A binder for this site on the Lysobacter thioesterase had to solve a mixed chemical problem. Strands exposed valine, isoleucine and histidine among charged side chains, and the adjoining loops placed acidic residues beside tryptophan, leucine and proline. The nonpolar surface had to be covered without leaving the polar groups around it short of partners.

Target sequence: MQDVRAMLADHLDTIPMVRAMQVGLGDIEPARLVLHAPLAANLNDKGCAFGGSLVSLMTLAGWAWVTTRLHAAGFEGCEVFVADSQVQYLAPLWDDLIAEAVAAEGEDADAFLGTFAQRGKARITVEARVPLPEGGLATTMRARYVAFAKR

Starting nanobody (VHH): EVQLLESGGGEVQPGGSLRLSCAASGFTFSYSGMSWYRQAPGKQREWVSTISFIGNTKYAESVKGRFTISRDNAKNTLYLQMSSLRAEDTAVYYCAKDRRYSLRGAESEAGVAYWGQGTLVTVKP

A model of the two together, with the target as the first chain:
């Protein structure tokens, strides 16, 4: 049984763009997963956080959260893909990027796992957000993920 | 409510060591930049050290090589390990929560959002 932090770190290290962003693992909890990246590697032409990095980090956080739920439930070798997403850019971010991912309001992670166990395929919507250091949100995302059992 | 509660101060001989602790509550500690400041009698409060939310550190020149800042996010606790203490290290030491996640704005009190009450460190002559 591989430690979930090590499993995620190994997986993320295989992605060249993730290395370029210098993505790091923050808190990993059943209800919430956090990724971070330094502003210095993710600047736009104005000196604040690049919008592409913001959506990429939030997408990765959602992917990681879904992956850890499947791993904790004993499902290994699953493939998780983002199916669609909507992103809102609310304020510029002049500090390091922190992305939090949780199940979207109204979603039931246990029902997702149950459907996956029964059918080998399941969908779940994730909400992700990037907070500002002094309060409020820089960006938000709502995204649908699909998980498949590999065979 | 934000609370920062320092402990571990006391009296020590020159060359000695102390470890200060700061118990934090009322905010997301793991996202916060954290700092130590100190104020000697009759002097202005001065920056000692900062640690970013991910553990990058910065130190005042006067304490480099002698002091080590660290954090334990699981315990919401900030530490300052002080060694090779000198009489000029005598001060009230303050735990501070920075306004920023990173080392941006370190060294300036303008970058501090909340202060602790302080703990006295006395290095005997």
């Amino acid at each position: 049984m591989q430690d979930v932090r090590a499993m995620l770190a190994d997986h993320l290290d295989t992605i060249p763009m993730v290395r370029a962003m210098q993505v790091g693992l923050g808190d990993i909890e059943p209800a919430r997963l956090v990724l971070h990246a330094p502003l210095a590697a993710n600047l736009n032409d104005k000196g604040c956080a690049f919008g592409g990095s913001l959506v990429s980090l939030m997408t990765l956080a959602g992917w990681a959260w879904v992956t850890t739920r499947l791993h904790a439930a004993g499902f290994e070798g699953c493939e998780v893909f983002v199916a669609d997403s909507q992103v809102q850019y609310l304020a510029p971010l002049w500090d390091d990027l922190i992305a939090e991912a949780v199940a979207a309001e109204g979603e039931d992670a246990d029902a997702f796992l149950g459907t996956f166990a029964q059918r080998g395929k399941a969908r779940i919507t994730v909400e992700a957000r990037v907070p500002l250091p002094e309060g409020g949100l820089a960006t938000t995302m709502r995204a649908r993920y699909v998980a498949f059992a590999k065979r | 409510e934000v609370q920062l509660l320092e402990s571990g101060g006391g009296e020590v001989q020159p060359g000695g060591s102390l470890r200060l602790s700061c118990a934090a509550s009322g905010f997301t500690f793991s996202y916060s930049g954290m700092s130590w400041y100190r104020q000697a009698p009759g002097k202005q409060r001065e920056w000692v050290s900062t640690i970013s939310f991910i553990g990058n550190t910065k130190y005042a020149e006067s304490v480099k090589g002698r002091f080590t800042i660290s954090r334990d996010n699981a315990k919401n606790t900030l530490y300052l390990q002080m060694s090779s203490l000198r009489a000029e290290d005598t001060a009230v030491y303050y735990c501070a929560k920075d306004r920023r996640y990173s080392l941006r704005g370190a060294e300036s009190e303008a970058g501090v959002a909340y202060w602790g009450q302080g703990t006295l460190v006395t290095v005997k002559p």

All structures and outcomes here came from computation, so they are plausible predictions that no measurement has confirmed. Residues are numbered sequentially along each chain, not by an antibody scheme.

In the starting model, binder Tyr31 in CDR1 lay on the target's strands, Phe53 and Ile54 in CDR2 met target His36, and Arg100, Tyr101 and Ser102 in CDR3 gathered around target Asp95. Each variant was made from, and compared with, the best design so far, called the reference.

## Variant 1: Tyr31→Gln

With Tyr31→Gln in CDR1, the nanobody was predicted to bind far worse. The tyrosine had hydrogen-bonded to target Arg32 and Glu100 while resting against Val34, Ile98, Glu100 and Pro131. The variant could not be placed reliably, so its contacts were unknown. Glutamine can form hydrogen bonds too, but probably lacked the reach and broad face of the ring.

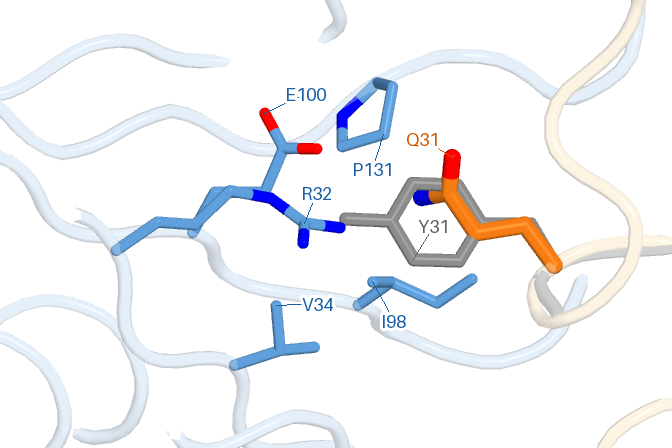
Tyr31→Gln laid onto the reference pose, with the old side chain gray, the new one orange, and target Arg32, Val34, Ile98, Glu100 and Pro131 blue. Each close-up shows one of several predicted models, with close polar atoms joined by dashes; only those that persist from model to model count as bonds in the text.

## Variant 2: Tyr31→Ile and Phe53→Tyr

Computed binding went down when Tyr31→Ile was paired with Phe53→Tyr in CDR2. Isoleucine had no hydroxyl to offer target Arg32 and Glu100, while the second mutation added one to a ring that had lain against target His36, Asp96 and Ile98. No dependable pose emerged, and the effects of the two mutations could not be separated.

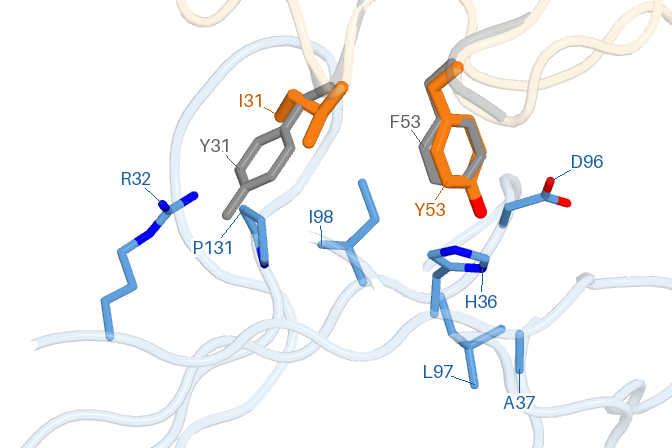
Tyr31→Ile and Phe53→Tyr laid onto the reference pose, near target Arg32, His36, Asp96, Ile98 and Pro131.

## Variant 3: Tyr101→Gln

Tyr101→Gln in CDR3 made predicted affinity fall sharply. The tyrosine had packed against target Asp95, Ile98 and Pro133 and hydrogen-bonded to the main chain of Pro131 and Leu132, while its own backbone bonded to Asp95. The variant's position was uncertain, but the shorter glutamine may have been unable to span these two target loops.

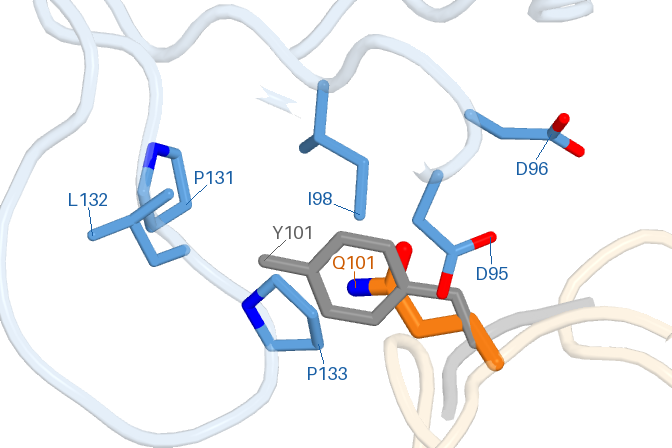
Tyr101→Gln superimposed on the reference pose, with target Asp95, Ile98, Pro131, Leu132 and Pro133.

## Variant 4: Arg99→Lys and Tyr101→Met

The CDR3 pair Arg99→Lys and Tyr101→Met was strongly disfavored by the calculation. Binder Arg99 had only grazed target Pro133 and Glu134, and lysine kept its charge. Methionine, however, could not replace the tyrosine's hydrogen bonds to the target backbone. That made position 101 the likelier cause, although neither mutation was tried alone and the complex was not modelled with confidence.

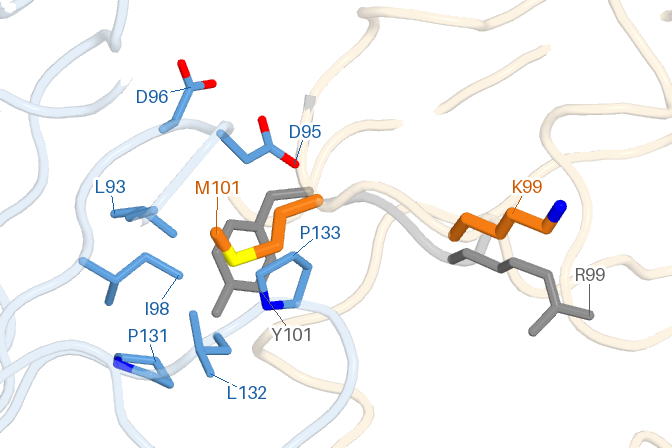
Arg99→Lys and Tyr101→Met beside target Asp95, Ile98, Pro131, Leu132 and Pro133.

## Variant 5: Ser32→Ala

With Ser32→Ala in CDR1, predicted affinity rose. Neither serine nor alanine made a lasting contact with the target, so the contacts did not explain the gain. Removing the hydroxyl might have helped settle the loop that carries binder Tyr31. The mutation was carried forward in the new reference.

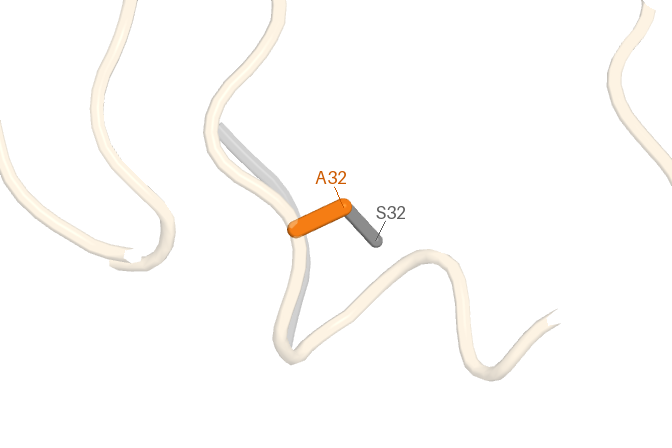
Ser32→Ala on the binder, with no target residue near enough to be drawn.

## Variant 6: Tyr31→Leu

Tyr31→Leu sent computed binding steeply down. In the reference, the tyrosine still hydrogen-bonded to target Arg32 and Glu100 and leaned on Ile98 and Glu100, whereas the leucine variant had no trustworthy placement. Since polar glutamine and nonpolar leucine both fared poorly, this spot seemed to need packing and hydrogen bonding from the same side chain.

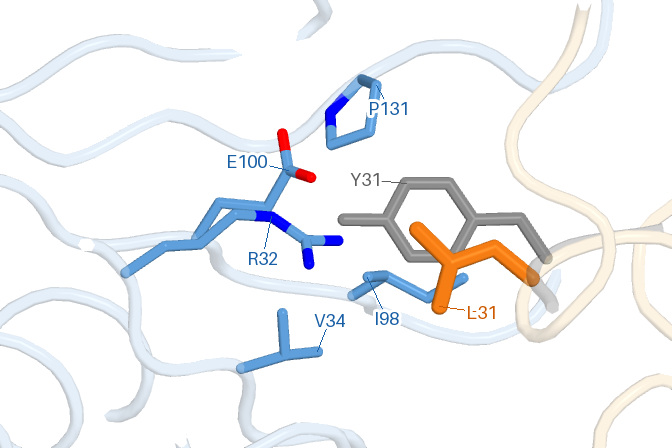
Tyr31→Leu facing target Arg32, Val34, Ile98, Glu100 and Pro131.

## Variant 7: Arg100→Ala and Tyr101→Leu

The variant combining Arg100→Ala and Tyr101→Leu was predicted to bind much worse. Binder Arg100 had hydrogen-bonded to the backbone of target Trp94 and rested on Asp95, and binder Tyr101 had reached the backbone of target Pro131 and Leu132. Neither new side chain could form such bonds, which plausibly loosened CDR3. The pose was unresolved, as was each mutation's share of the loss.

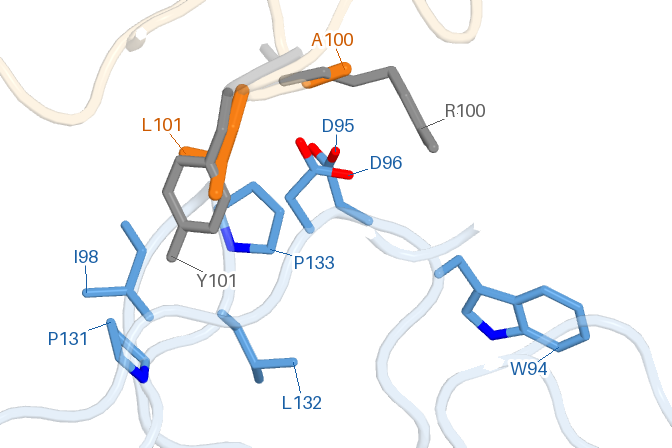
Arg100→Ala and Tyr101→Leu with target Trp94, Asp95, Ile98, Pro131, Leu132 and Pro133.

## Variant 8: Tyr101→Arg

Tyr101→Arg was strongly favored by the calculation. Arginine preserved the backbone bond to target Asp95, the packing against Asp95, Ile98 and Pro133, and the bond to the Pro131 main chain. It gave up the bond to target Leu132, but now packed against Asp96 and bonded to its backbone.

Arginine's long stem can cover nonpolar surface while its tip donates hydrogen bonds in several directions, which probably suited the gap between the loops. Its positive charge may also have complemented the nearby aspartates, though no salt bridge appeared. The mutation joined Ala32 in the reference.

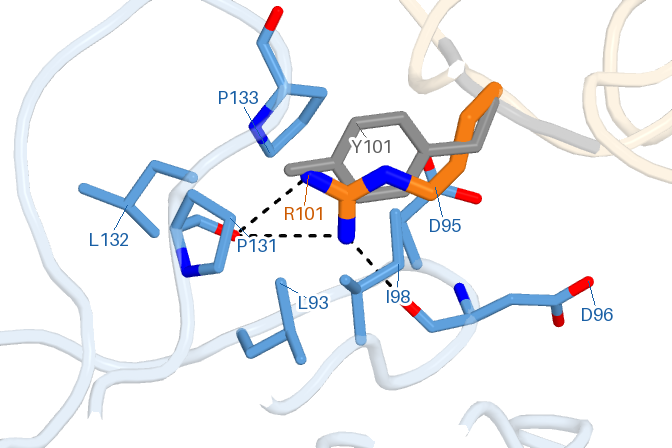
Tyr101→Arg among target Asp95, Asp96, Ile98, Pro131, Leu132 and Pro133.

## Variant 9: Asp98→Asn and Arg104→Glu

Computed binding went up with Asp98→Asn and Arg104→Glu, both in CDR3. Binder position 98 had no persistent target contact before or after, and the faint touch of Arg104 on target Leu39 disappeared with glutamate. Elsewhere, binder Arg100 gained packing against target Trp94. A small rearrangement of CDR3 could have been responsible, but neither mutation could be credited alone. Both were kept in the reference.

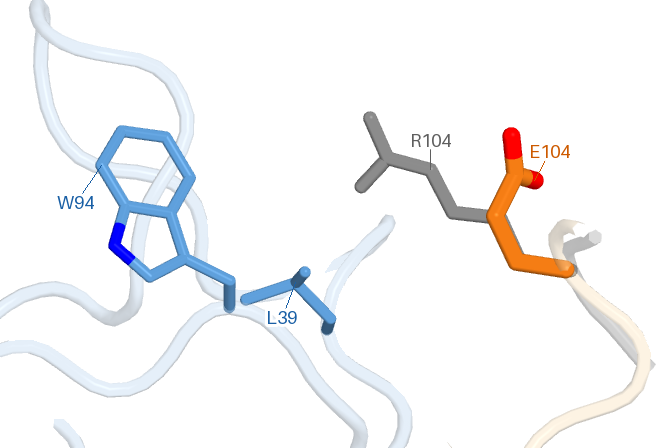
Arg104→Glu shown with target Leu39 and Trp94.

## Variant 10: Arg101→Ser

After Arg101→Ser, predicted affinity fell a long way. The arginine had linked the main chains of target Asp96 and Pro131 while lying against Ile98 and Pro133. The serine variant found no convincing pose, and its hydroxyl presumably sat too close to the binder backbone to make the same link.

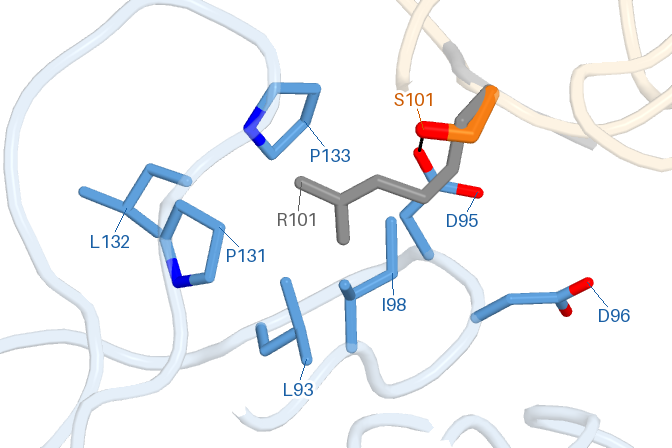
Arg101→Ser near target Asp95, Asp96, Ile98, Pro131 and Pro133.

## Variant 11: Phe53→Val and Arg100→Ile

Together, Phe53→Val and Arg100→Ile were heavily disfavored by the calculation. Valine retained the phenylalanine's contact with target Ile98 but lost His36 and Asp96. Isoleucine gave up the arginine's hydrogen bond and packing at target Trp94, and only brushed Asp95 and Pro133. Binder Ile54 picked up target Pro38, while binder Arg99 came away from target Glu134. Contact thinned in both CDR2 and CDR3, so either mutation could have contributed.

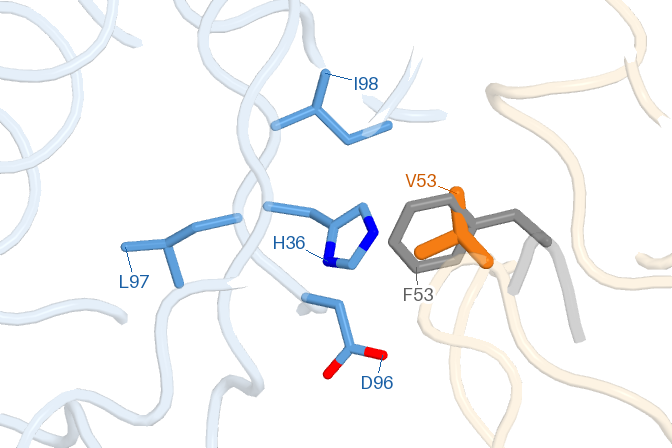
Phe53→Val beside target His36, Asp96, Leu97 and Ile98.

## Variant 12: Arg100→Tyr

Arg100→Tyr left computed binding about the same. Tyrosine still lay against target Asp95, but lacked the arginine's packing and backbone hydrogen bond at Trp94. This suggested that neither those contacts nor the positive charge was essential when a large side chain covered Asp95. The reference retained Arg100.

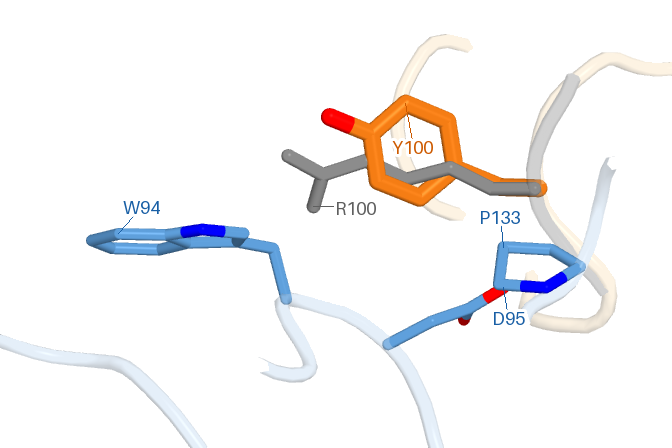
Arg100→Tyr next to target Trp94, Asp95 and Pro133.

## Variant 13: Ile54→Tyr

The nanobody with Ile54→Tyr in CDR2 was predicted to bind far worse. Both side chains rested on target His36, so the contacts offered no explanation. The larger ring may have fitted less comfortably, or the loop may have preferred a β-branched residue.

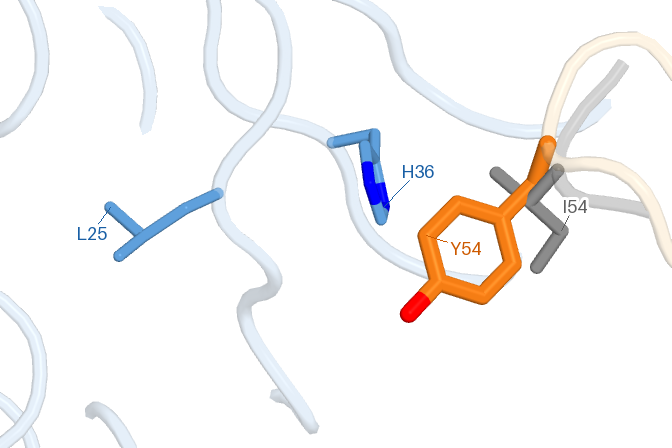
Ile54→Tyr with target Leu25 and His36.

## Variant 14: Arg101→Thr

Arg101→Thr brought a large fall in predicted affinity, and the binder's placement became uncertain. Threonine offers a little more nonpolar surface than serine but no more reach. It was probably too short to reproduce the arginine's bonds to the backbone of target Asp96 and Pro131.

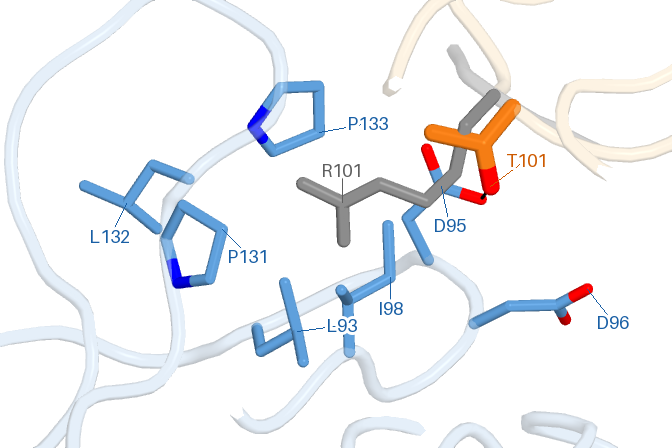
Arg101→Thr among target Asp95, Asp96, Ile98, Pro131 and Pro133.

## Variant 15: Arg101→Glu

With Arg101→Glu, computed binding went far down, and no reliable complex was obtained. A charged glutamate cannot donate hydrogen bonds to backbone carbonyls as arginine can. In the reference pose it would also have brought negative charge near target Asp95 and Asp96, probably adding repulsion to the loss of reach.

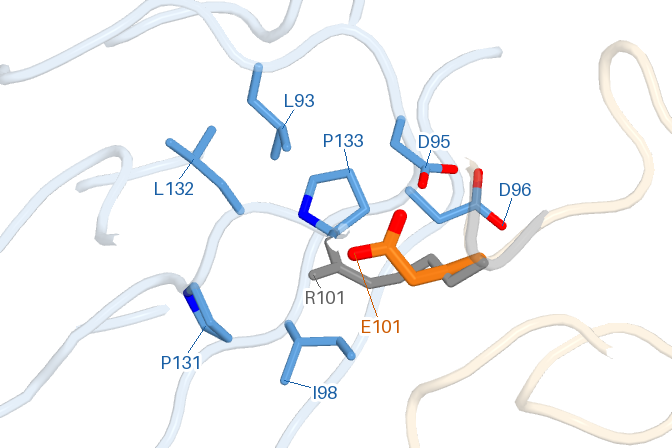
Arg101→Glu laid onto the reference pose, near target Asp95, Asp96, Ile98, Pro131 and Pro133.

## Variant 16: Phe53→Arg

Phe53→Arg was strongly disfavored by the calculation. Arginine still packed against target His36 and Ile98 and even added a hydrogen bond to His36. However, the contact with target Asp96 vanished, as did the hydrogen bond from binder Ser102 to target Asp95. The new bond apparently did not make up for losing the ring's fit and disturbing CDR3.

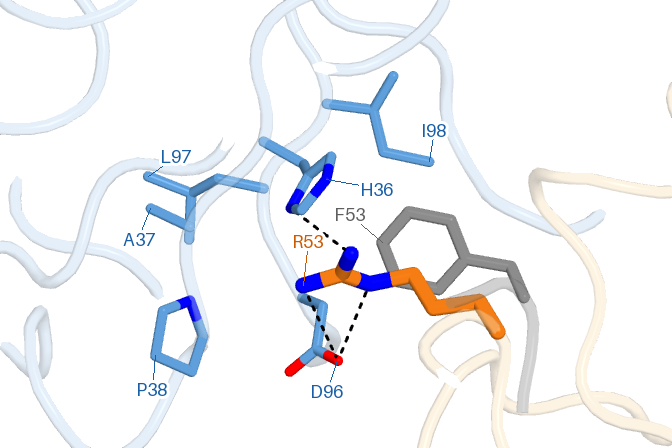
Phe53→Arg facing target His36, Pro38, Asp96 and Ile98.

## The resulting design and what the target favored

The best design was variant 9, which carried Ser32→Ala, Asp98→Asn, Tyr101→Arg and Arg104→Glu. It was predicted to bind far better than the starting nanobody, and its interface was modelled with confidence.

Final sequence: EVQLLESGGGEVQPGGSLRLSCAASGFTFSYAGMSWYRQAPGKQREWVSTISFIGNTKYAESVKGRFTISRDNAKNTLYLQMSSLRAEDTAVYYCAKNRRRSLEGAESEAGVAYWGQGTLVTVKP

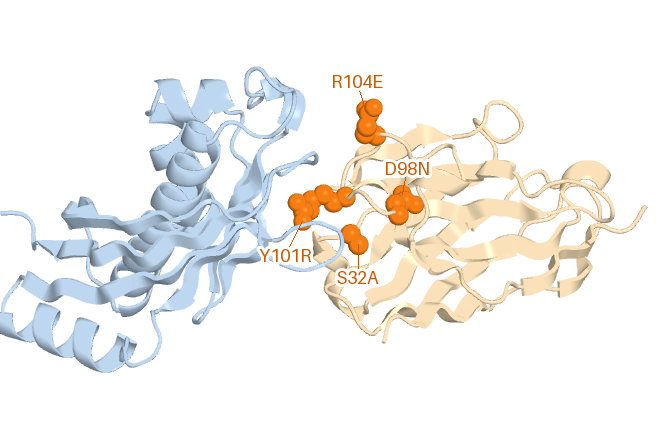
The whole final complex, with the target pale blue, the binder pale orange, and the side chains that differ from the start as orange spheres.

The predictions favored an interface carried by binder positions 31, 53, 54 and 101. At 101 they called for a long side chain with a hydrogen-bond donor at its tip, able to reach the target backbone, and arginine did much better than tyrosine. At 31 they favored tyrosine, which covered target Val34, Ile98 and Pro131 while bonding to Arg32 and Glu100. Around target His36, the nonpolar binder pair Phe53 and Ile54 was preferred to the alternatives tried.

The rest of CDR3 supported this core. Binder Arg99 formed a salt bridge with target Glu134, binder Ser102 hydrogen-bonded to target Asp95, and position 100 accepted arginine or tyrosine. Away from direct contact, the calculation favored binder Ala32 and the combination of Asn98 with Glu104.

The predictions argued against shorter, acidic or purely nonpolar side chains at binder position 101, although the nonpolar ones were tried only alongside other mutations. They also argued against giving up the tyrosine at 31, replacing the ring at 53 with arginine, or enlarging 54 to tyrosine.